# Reading a nanobody interface on a Listeria thioredoxin family protein

The starting design is a nanobody that lies against the target's helical stretch from Leu33 to Ala44. Its CDR2 and framework residues surround target Phe40, while CDR3 reaches target Ala43. All structures and outcomes here come from computational prediction, not from measurement.

Target sequence: MEIWQKTQFEQQLAERRDFILYFYTPTCGVCQLAGQLIEFVEAAQPERHFAKADLNFFPDVAEQHHIRSVPALLKYQNGQLQKISYELNNVTSIFEFVTAD

Starting nanobody: QVQLVESGGGLVQAGGSLRLSCAASGSDLSLHNSGWYRQAPGKQRELVAAILPSGIINYADSVKGRFTLSRDNAKNTVYLQMNSLKPEDTAVYYCNVKEGRHYWGQGTQVTVSS

Structure prediction before any mutation:
């Protein structure tokens, strides 16, 4: 899963792209497992653009979207946030979140 | 050069069993995420079961309790034991390993008749 800095995220918004963004922090104990489960879904979905980012470097996004905790999974369409999931301990739930429109 | 060779697919009656095998070369499966994916006609590819290097296994909800993933490190092979098969399990099954990029097998057809 590609790691984004703020500039890549801002470019994706400016280009009105579709993407799946996973927020973690280095101090989050459960984020390693959540990241692995998301990567299993990424492998099944090669047409979708997945990325991950350290939420500590995105305080404006955290505030704007009221991100309550990590791990958090965000779905963007046309550069706009559509939905957020915090239920990232089940690969089937992640798959349904990613593929439901 | 990573190569994955799948075998064990076929036609089976509902309620029956199959065992899929994926023999790897050029990659040590004990060091990488590996597992099985499937794609039915007109559907998106989905994870069936995956194993981490640690030995932790994750299953799709639809196969929990019916399918068992295992890895034989000495043979560098991952297996999928499929029991209590249903018509909705009909798909092409693909082996995968992630070593930097994803590597895929050729796929093996599983057809479950009612």
């Amino acid at each position: 899963m590609e790691i984004w800095q703020k500039t890549q995220f801002e470019q994706q918004l400016a280009e009105r792209r579709d993407f799946i963004l996973y927020f973690y922090t280095p101090t989050c104990g459960v984020c390693q497992l959540a990241g692995q489960l998301i990567e299993f879904v990424e492998a099944a979905q090669p047409e979708r653009h997945f990325a991950k980012a350290d939420l500590n470097f995105f305080p404006d996004v955290a505030e704007q979207h009221h991100i309550r905790s990590v791990p958090a999974l965000l779905k963007y369409q046309n550069g706009q946030l559509q939905k957020i999931s915090y239920e990232l301990n089940n690969v089937t739930s992640i798959f349904e979140f990613v593929t439901a429109d | 050069q990573v190569q994955l060779v799948e075998s064990g697919g076929g036609l089976v009656q509902a309620g029956g069993s199959l065992r899929l095998s994926c023999a790897a070369s050029g990659s040590d499966l004990s060091l990488h995420n590996s597992g099985w994916y499937r794609q039915a006609p007109g559907k998106q590819r989905e994870l069936v079961a995956a194993i981490l290097p640690s030995g932790i296994i994750n299953y799709a909800d639809s196969v929990k309790g019916r399918f068992t993933l295992s890895r034989d490190n000495a043979k560098n092979t991952v297996y999928l034991q499929m029991n209590s098969l249903k018509p909705e399990d009909t798909a092409v099954y693909y082996c995968n390993v992630k070593e930097g990029r994803h590597y895929w097998g050729q796929g093996t057809q599983v057809t479950v008749s009612s």

Residues are numbered sequentially along each chain, not by an antibody scheme. Replacements are always in the binder, and each candidate is compared with the reference, the best design so far.

## H102S

Q: Binder His102, in CDR3, rests against target Ala43. What does serine do here?

A: The candidate is predicted to bind much worse and is dropped. It adopts a different pose, with Ser102 hydrogen-bonding to the backbone of target Pro46. The ring may have helped seat this design.

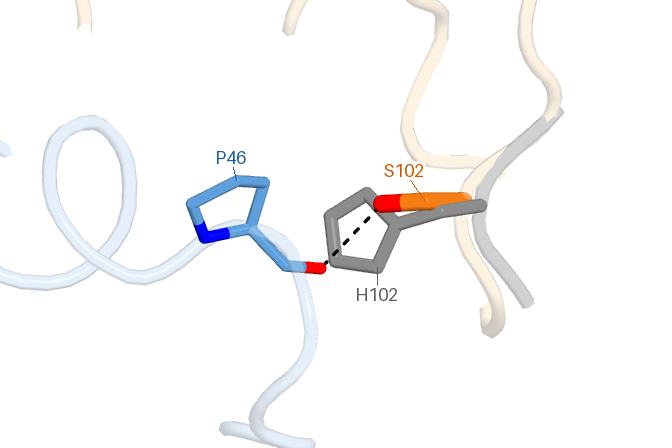
H102S near target Pro46, with the old binder overlaid on the new pose (old side chain gray, new orange, target blue). Each close-up shows one of several predicted models, with close polar atoms joined by dashes; the discussion ignores those that don't recur across predictions.

## N33R and H102P

Q: Binder Asn33, in CDR1, hydrogen-bonds to target Gln36 and touches Phe40, while His102 meets target Ala43. How do arginine and proline fare?

A: The pair is predicted to destabilize the complex and is dropped. Arg33 forms salt bridges with target Glu39 and Glu42, but Pro102 makes no lasting contact. The pose shifts, and lost framework hydrogen bonds may outweigh the gains.

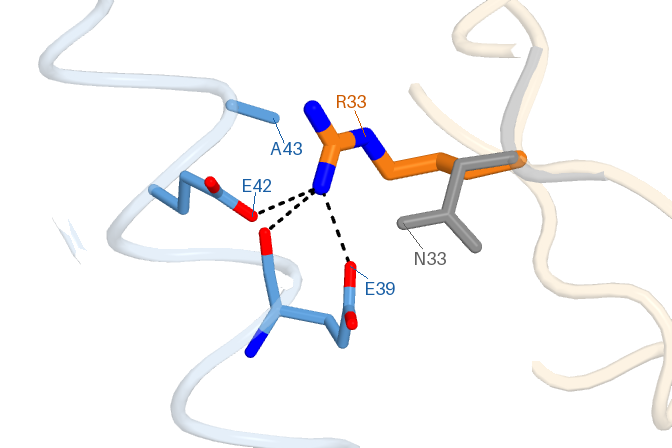
N33R with target Glu39, Glu42 and Ala43, the old binder overlaid on the new pose.

## D28I and N58H

Q: Binder Asp28, in CDR1, has no regular target contact, and Asn58, in CDR2, touches target Leu37 and Phe40. What follows from isoleucine and histidine?

A: Predicted binding is about the same, so the reference stays. Ile28 remains off the interface, and His58 keeps only target Leu37. Nearby gains and losses seem to cancel.

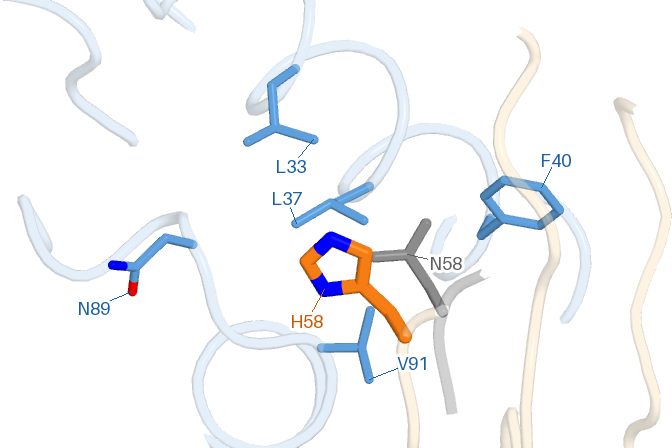
N58H with target Leu37, Phe40 and Val91.

## N33F and L52E

Q: Binder Asn33 and CDR2's Leu52 both contact target Gln36 and Phe40. What if they become phenylalanine and glutamate?

A: This candidate is predicted to bind far worse and is dropped. No reliable pose emerges. Losing a hydrogen bond or placing a charge beside target Phe40 could each be responsible.

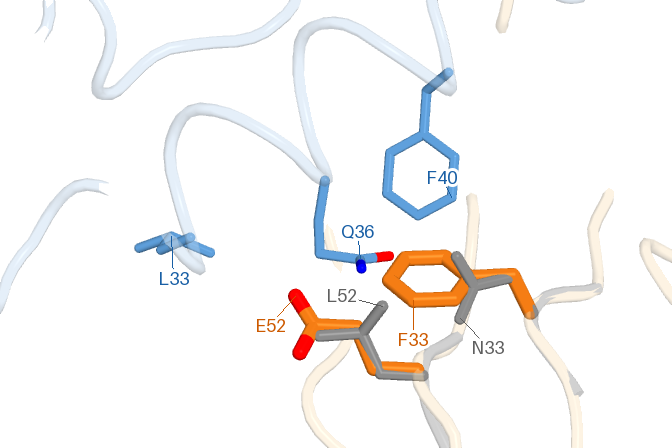
N33F and L52E overlaid on the earlier pose, with target Leu33, Gln36 and Phe40.

## L52Y

Q: Binder Leu52 lies against target Gln36 and Phe40. How does tyrosine compare?

A: Tyrosine is predicted to destabilize the complex, so leucine stays. Tyr52 keeps both contacts and adds target Leu33, which leaves the decline unexplained, though the ring may fit awkwardly.

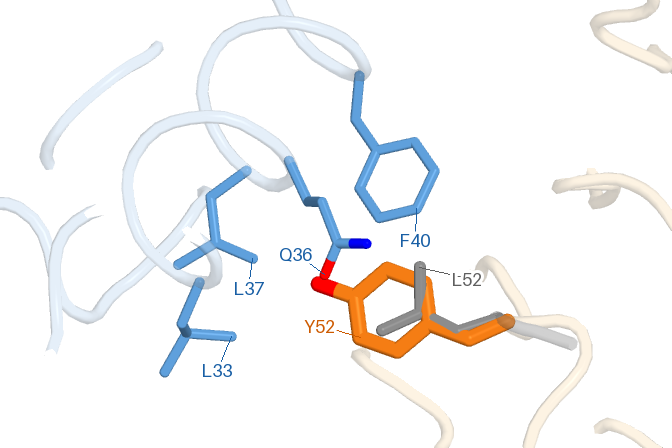
L52Y with target Leu33, Gln36 and Phe40.

## N58D

Q: Binder Asn58 touches target Leu37 and Phe40. What happens with the similarly sized aspartate?

A: The candidate is predicted to bind better and becomes the reference. Asp58 now meets target Asn90 and Val91 and hydrogen-bonds to the Val91 backbone. A carboxylate is a good acceptor for a backbone NH, which may explain the gain.

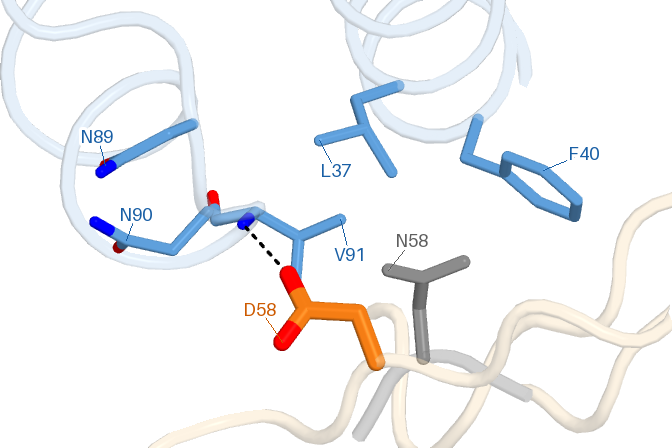
N58D with target Leu37, Phe40, Asn90 and Val91.

## L52I and H102S

Q: Binder Leu52 contacts target Gln36 and Phe40, and His102 contacts target Ala43. How do isoleucine and serine perform together?

A: Together they are predicted to stabilize the complex, and both are kept. Ile52 holds the same partners, while Ser102 only grazes target Ala43. The contacts do not explain the gain. H102S did badly alone in the starting design, so its effect apparently depends on context.

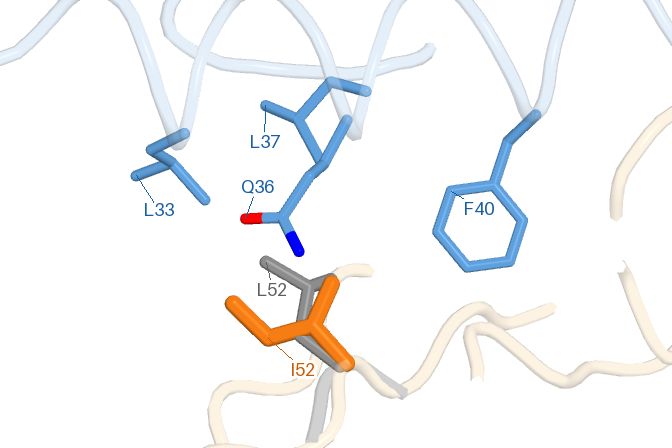
L52I with target Gln36, Leu37 and Phe40.

## P53I and K98R

Q: Binder Pro53, in CDR2, brushes target Gln36, and Lys98, in CDR3, brushes target Met1, Glu39 and Glu42. What do isoleucine and arginine bring?

A: Little changes in predicted binding, and neither is kept. Arg98 forms salt bridges with both glutamates, but Ile53 loses touch with the target. Binder Asn33 also loses its hydrogen bond to target Gln36, perhaps offsetting the bridges.

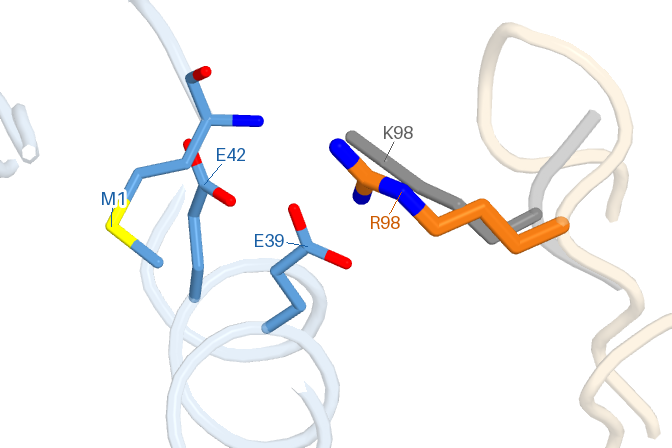
K98R with target Met1, Glu39 and Glu42.

## I57T and K98M

Q: Binder Ile57, in CDR2, makes no consistent target contact, and Lys98 only skims target Met1, Glu39 and Glu42. What about threonine and methionine?

A: The resulting candidate is predicted to bind better and is the new reference. Thr57 stays off the target, while Met98 settles against target Glu39 and Phe40. That packing plausibly helps, although neither replacement is tested alone.

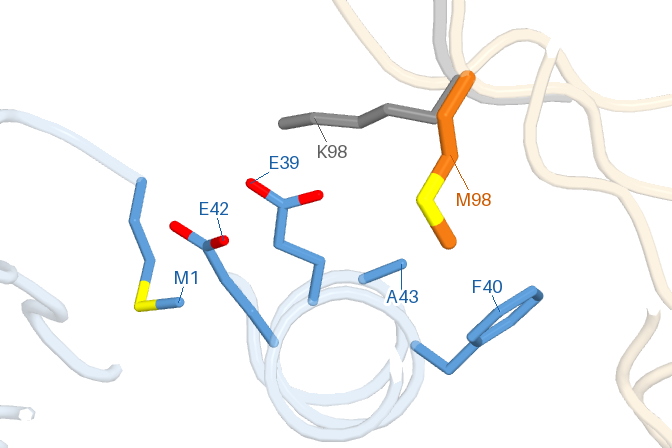
K98M with target Glu39, Phe40 and Glu42.

## I52L and P53S

Q: Binder Ile52 contacts target Gln36 and Phe40, and Pro53 grazes Gln36. What comes of leucine and serine?

A: The complex is predicted to be about as stable, and the reference stands. Leu52 keeps both contacts, suggesting that either aliphatic side chain fits. Ser53 makes no lasting contact, and binder Asn33 again loses its hydrogen bond.

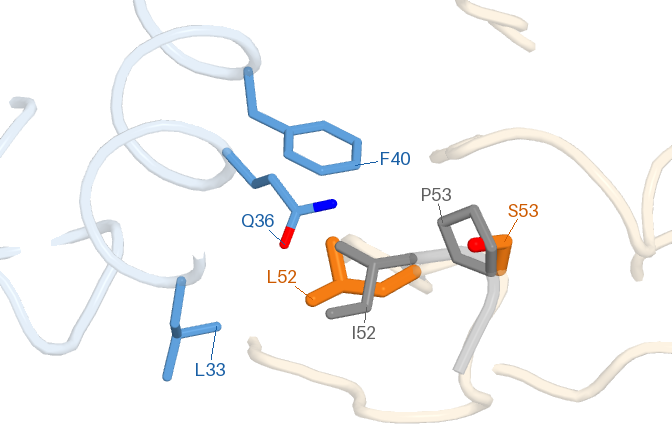
I52L and P53S with target Leu33, Gln36 and Phe40.

## A50L and I51V

Q: In CDR2, binder Ala50 sits against target Phe40, which Ile51 just brushes. How do leucine and valine fare?

A: They are predicted to destabilize the complex greatly and are dropped. Val51 still only brushes target Phe40, while Leu50 touches Leu37, Phe40 and Val91. Binder Tyr37 loses its packing against target Phe40, and binder Asp58 its packing against target Val91, suggesting that leucine crowds its neighbours.

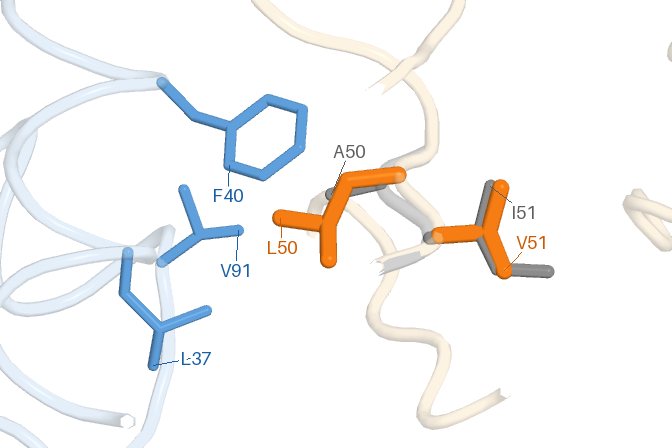
A50L and I51V with target Leu37, Phe40 and Val91.

## I52F and D58F

Q: Binder Ile52 meets target Gln36 and Phe40, while Asp58 meets target Asn90 and Val91. What if both become phenylalanine?

A: The candidate is predicted to bind much worse and is dropped. Its placement is uncertain. The rings may be too bulky, and Phe58 cannot supply aspartate's hydrogen bond.

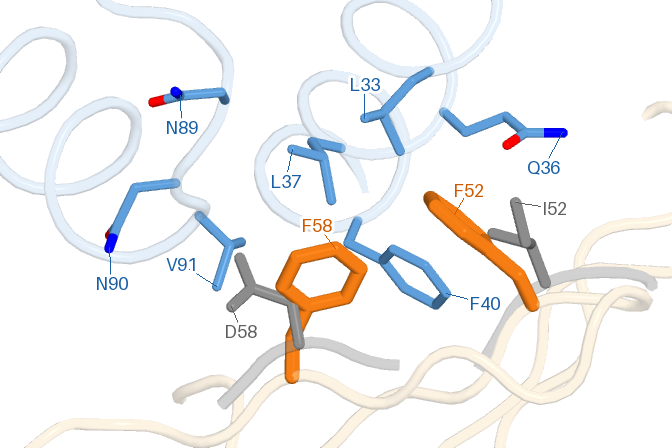
I52F and D58F with target Gln36, Phe40, Asn90 and Val91.

## S34V and M98R

Q: Binder Ser34, in CDR1, grazes target Phe40, and Met98 lies against target Glu39 and Phe40. What do valine and arginine do?

A: This pair is predicted to stabilize the complex and is carried forward. Val34 still only grazes target Phe40, while Arg98 forms salt bridges with target Glu39 and Glu42. Charge pairing is a likely contributor, this time with binder Asn33's hydrogen bond intact, but valine may share the credit.

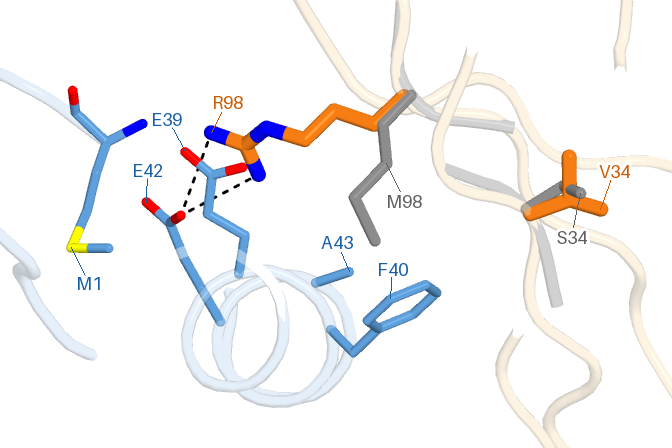
S34V and M98R with target Glu39, Phe40 and Glu42.

## N33D and D58S

Q: Binder Asn33 hydrogen-bonds to target Gln36, and Asp58 to the backbone of target Val91. What happens with aspartate and serine, respectively?

A: Predicted binding is roughly unchanged, and the reference stays. Asp33 keeps its hydrogen bond but sits near the like-charged target Glu39, and Ser58 makes only faint contact. Binder Arg98 loses target Glu42, while binder Asp61 regains a hydrogen bond to target Asn90, which may compensate.

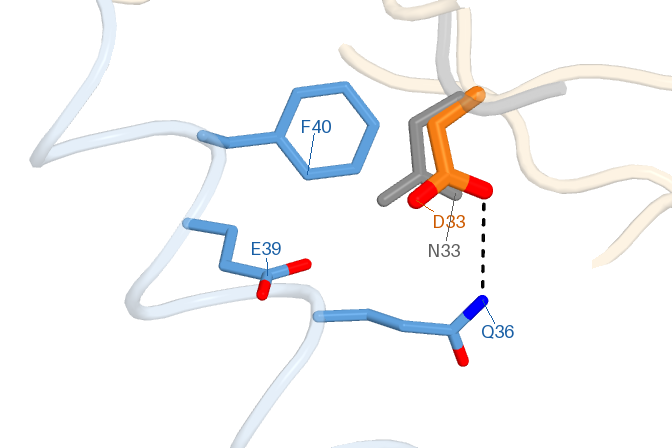
N33D with target Gln36, Glu39 and Phe40.

## D58L

Q: Binder Asp58 engages target Asn90 and Val91. How does leucine compare?

A: Leucine is predicted to destabilize the complex severely and is dropped. Leu58 touches only target Leu37, and binder Asn33 loses its hydrogen bond to target Gln36. The site seems to favor a polar side chain.

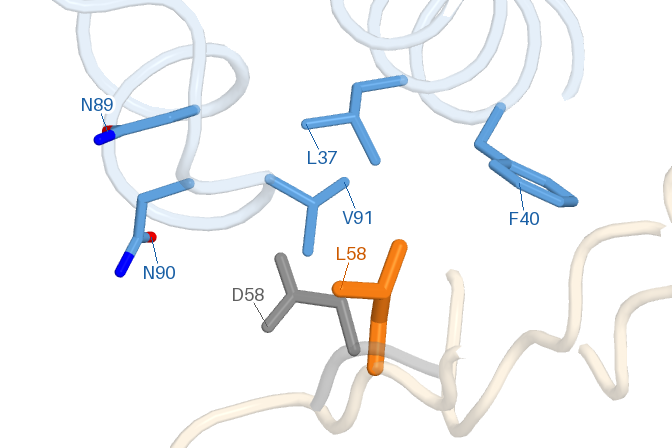
D58L with target Leu37, Asn90 and Val91.

## A50M and D58Y

Q: Binder Ala50 touches target Phe40, and Asp58 hydrogen-bonds to target Val91. What follows from methionine and tyrosine?

A: With both, the candidate is predicted to bind far worse, and it is dropped. No dependable pose is found. Added bulk at either position could prevent the close approach to target Phe40.

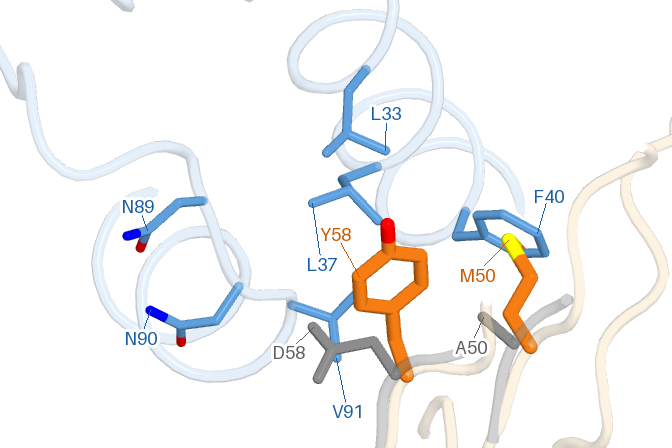
A50M and D58Y overlaid on the earlier pose, with target Leu37, Phe40 and Val91.

## D58E

Q: Binder Asp58 contacts target Asn90 and Val91. What does the longer glutamate do?

A: It is predicted to bind about equally well, so aspartate stays. Glu58 touches only target Leu37, but binder Asp61 hydrogen-bonds to target Asn90. The bond to target Val91 thus appears dispensable when the residue stays polar and neighbours compensate.

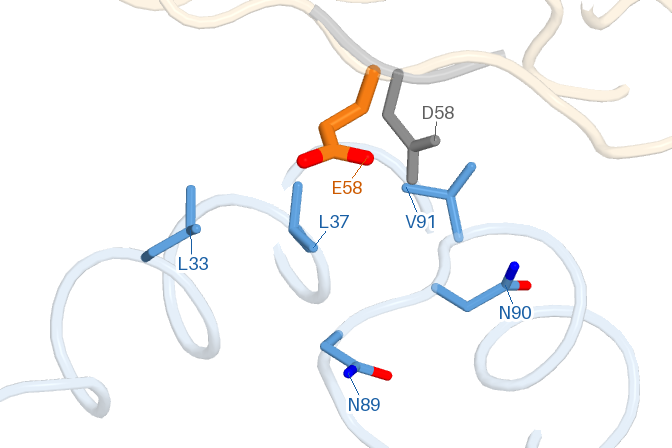
D58E with target Leu37, Asn90 and Val91.

## N33S and G35D

Q: In CDR1, binder Asn33 hydrogen-bonds to target Gln36, and Gly35 brushes target Phe40. How do serine and aspartate fare?

A: A large destabilization of the complex is predicted, and both are dropped. The pose cannot be assigned with confidence. Aspartate may force charge and bulk against target Phe40, or serine may be too short to reach Gln36.

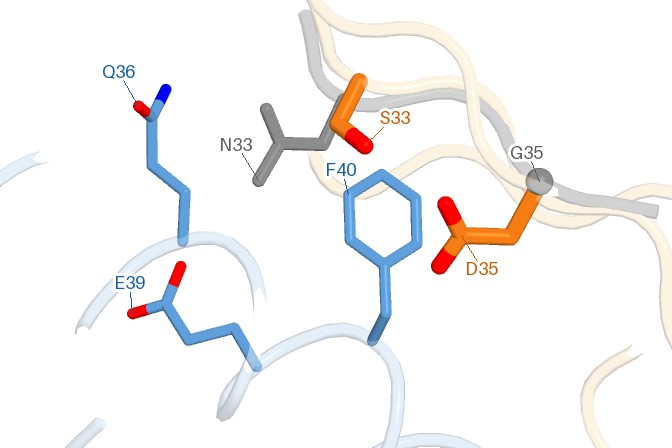
N33S and G35D overlaid on the earlier pose, with target Gln36, Glu39 and Phe40.

## The final design

The best design carries S34V, L52I, I57T, N58D, K98R and H102S. It is predicted to bind far better than the starting design, with a confidently modelled interface.

Final nanobody: QVQLVESGGGLVQAGGSLRLSCAASGSDLSLHNVGWYRQAPGKQRELVAAIIPSGITDYADSVKGRFTLSRDNAKNTVYLQMNSLKPEDTAVYYCNVREGRSYWGQGTQVTVSS

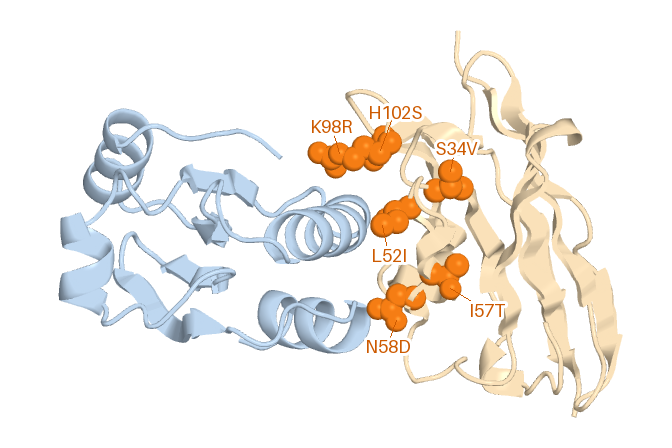
The final complex, with the target pale blue, the binder pale orange and the changed side chains as orange spheres.

## What this target wants

The predictions favor a snug fit around target Phe40, supplied by binder Leu47, a small Ala50 and isoleucine or leucine at 52. Binder Tyr37 hydrogen-bonds to the backbone of that phenylalanine and, with Trp104, covers target Ala43.

Around this core they favor polar partners. Binder Asn33 pairs with target Gln36, and binder Arg98 with target Glu39 and Glu42. Binder position 58, beside target Asn90 and Val91, suits aspartate, with glutamate comparable.

They disfavor leucine at binder position 58 and tyrosine at 52. Candidates with bulk at 50, aromatics at 58, or acids at 35 or 52 also fare badly, though each carries another replacement. Extra contacts alone do not ensure better predicted binding, especially when they displace existing ones.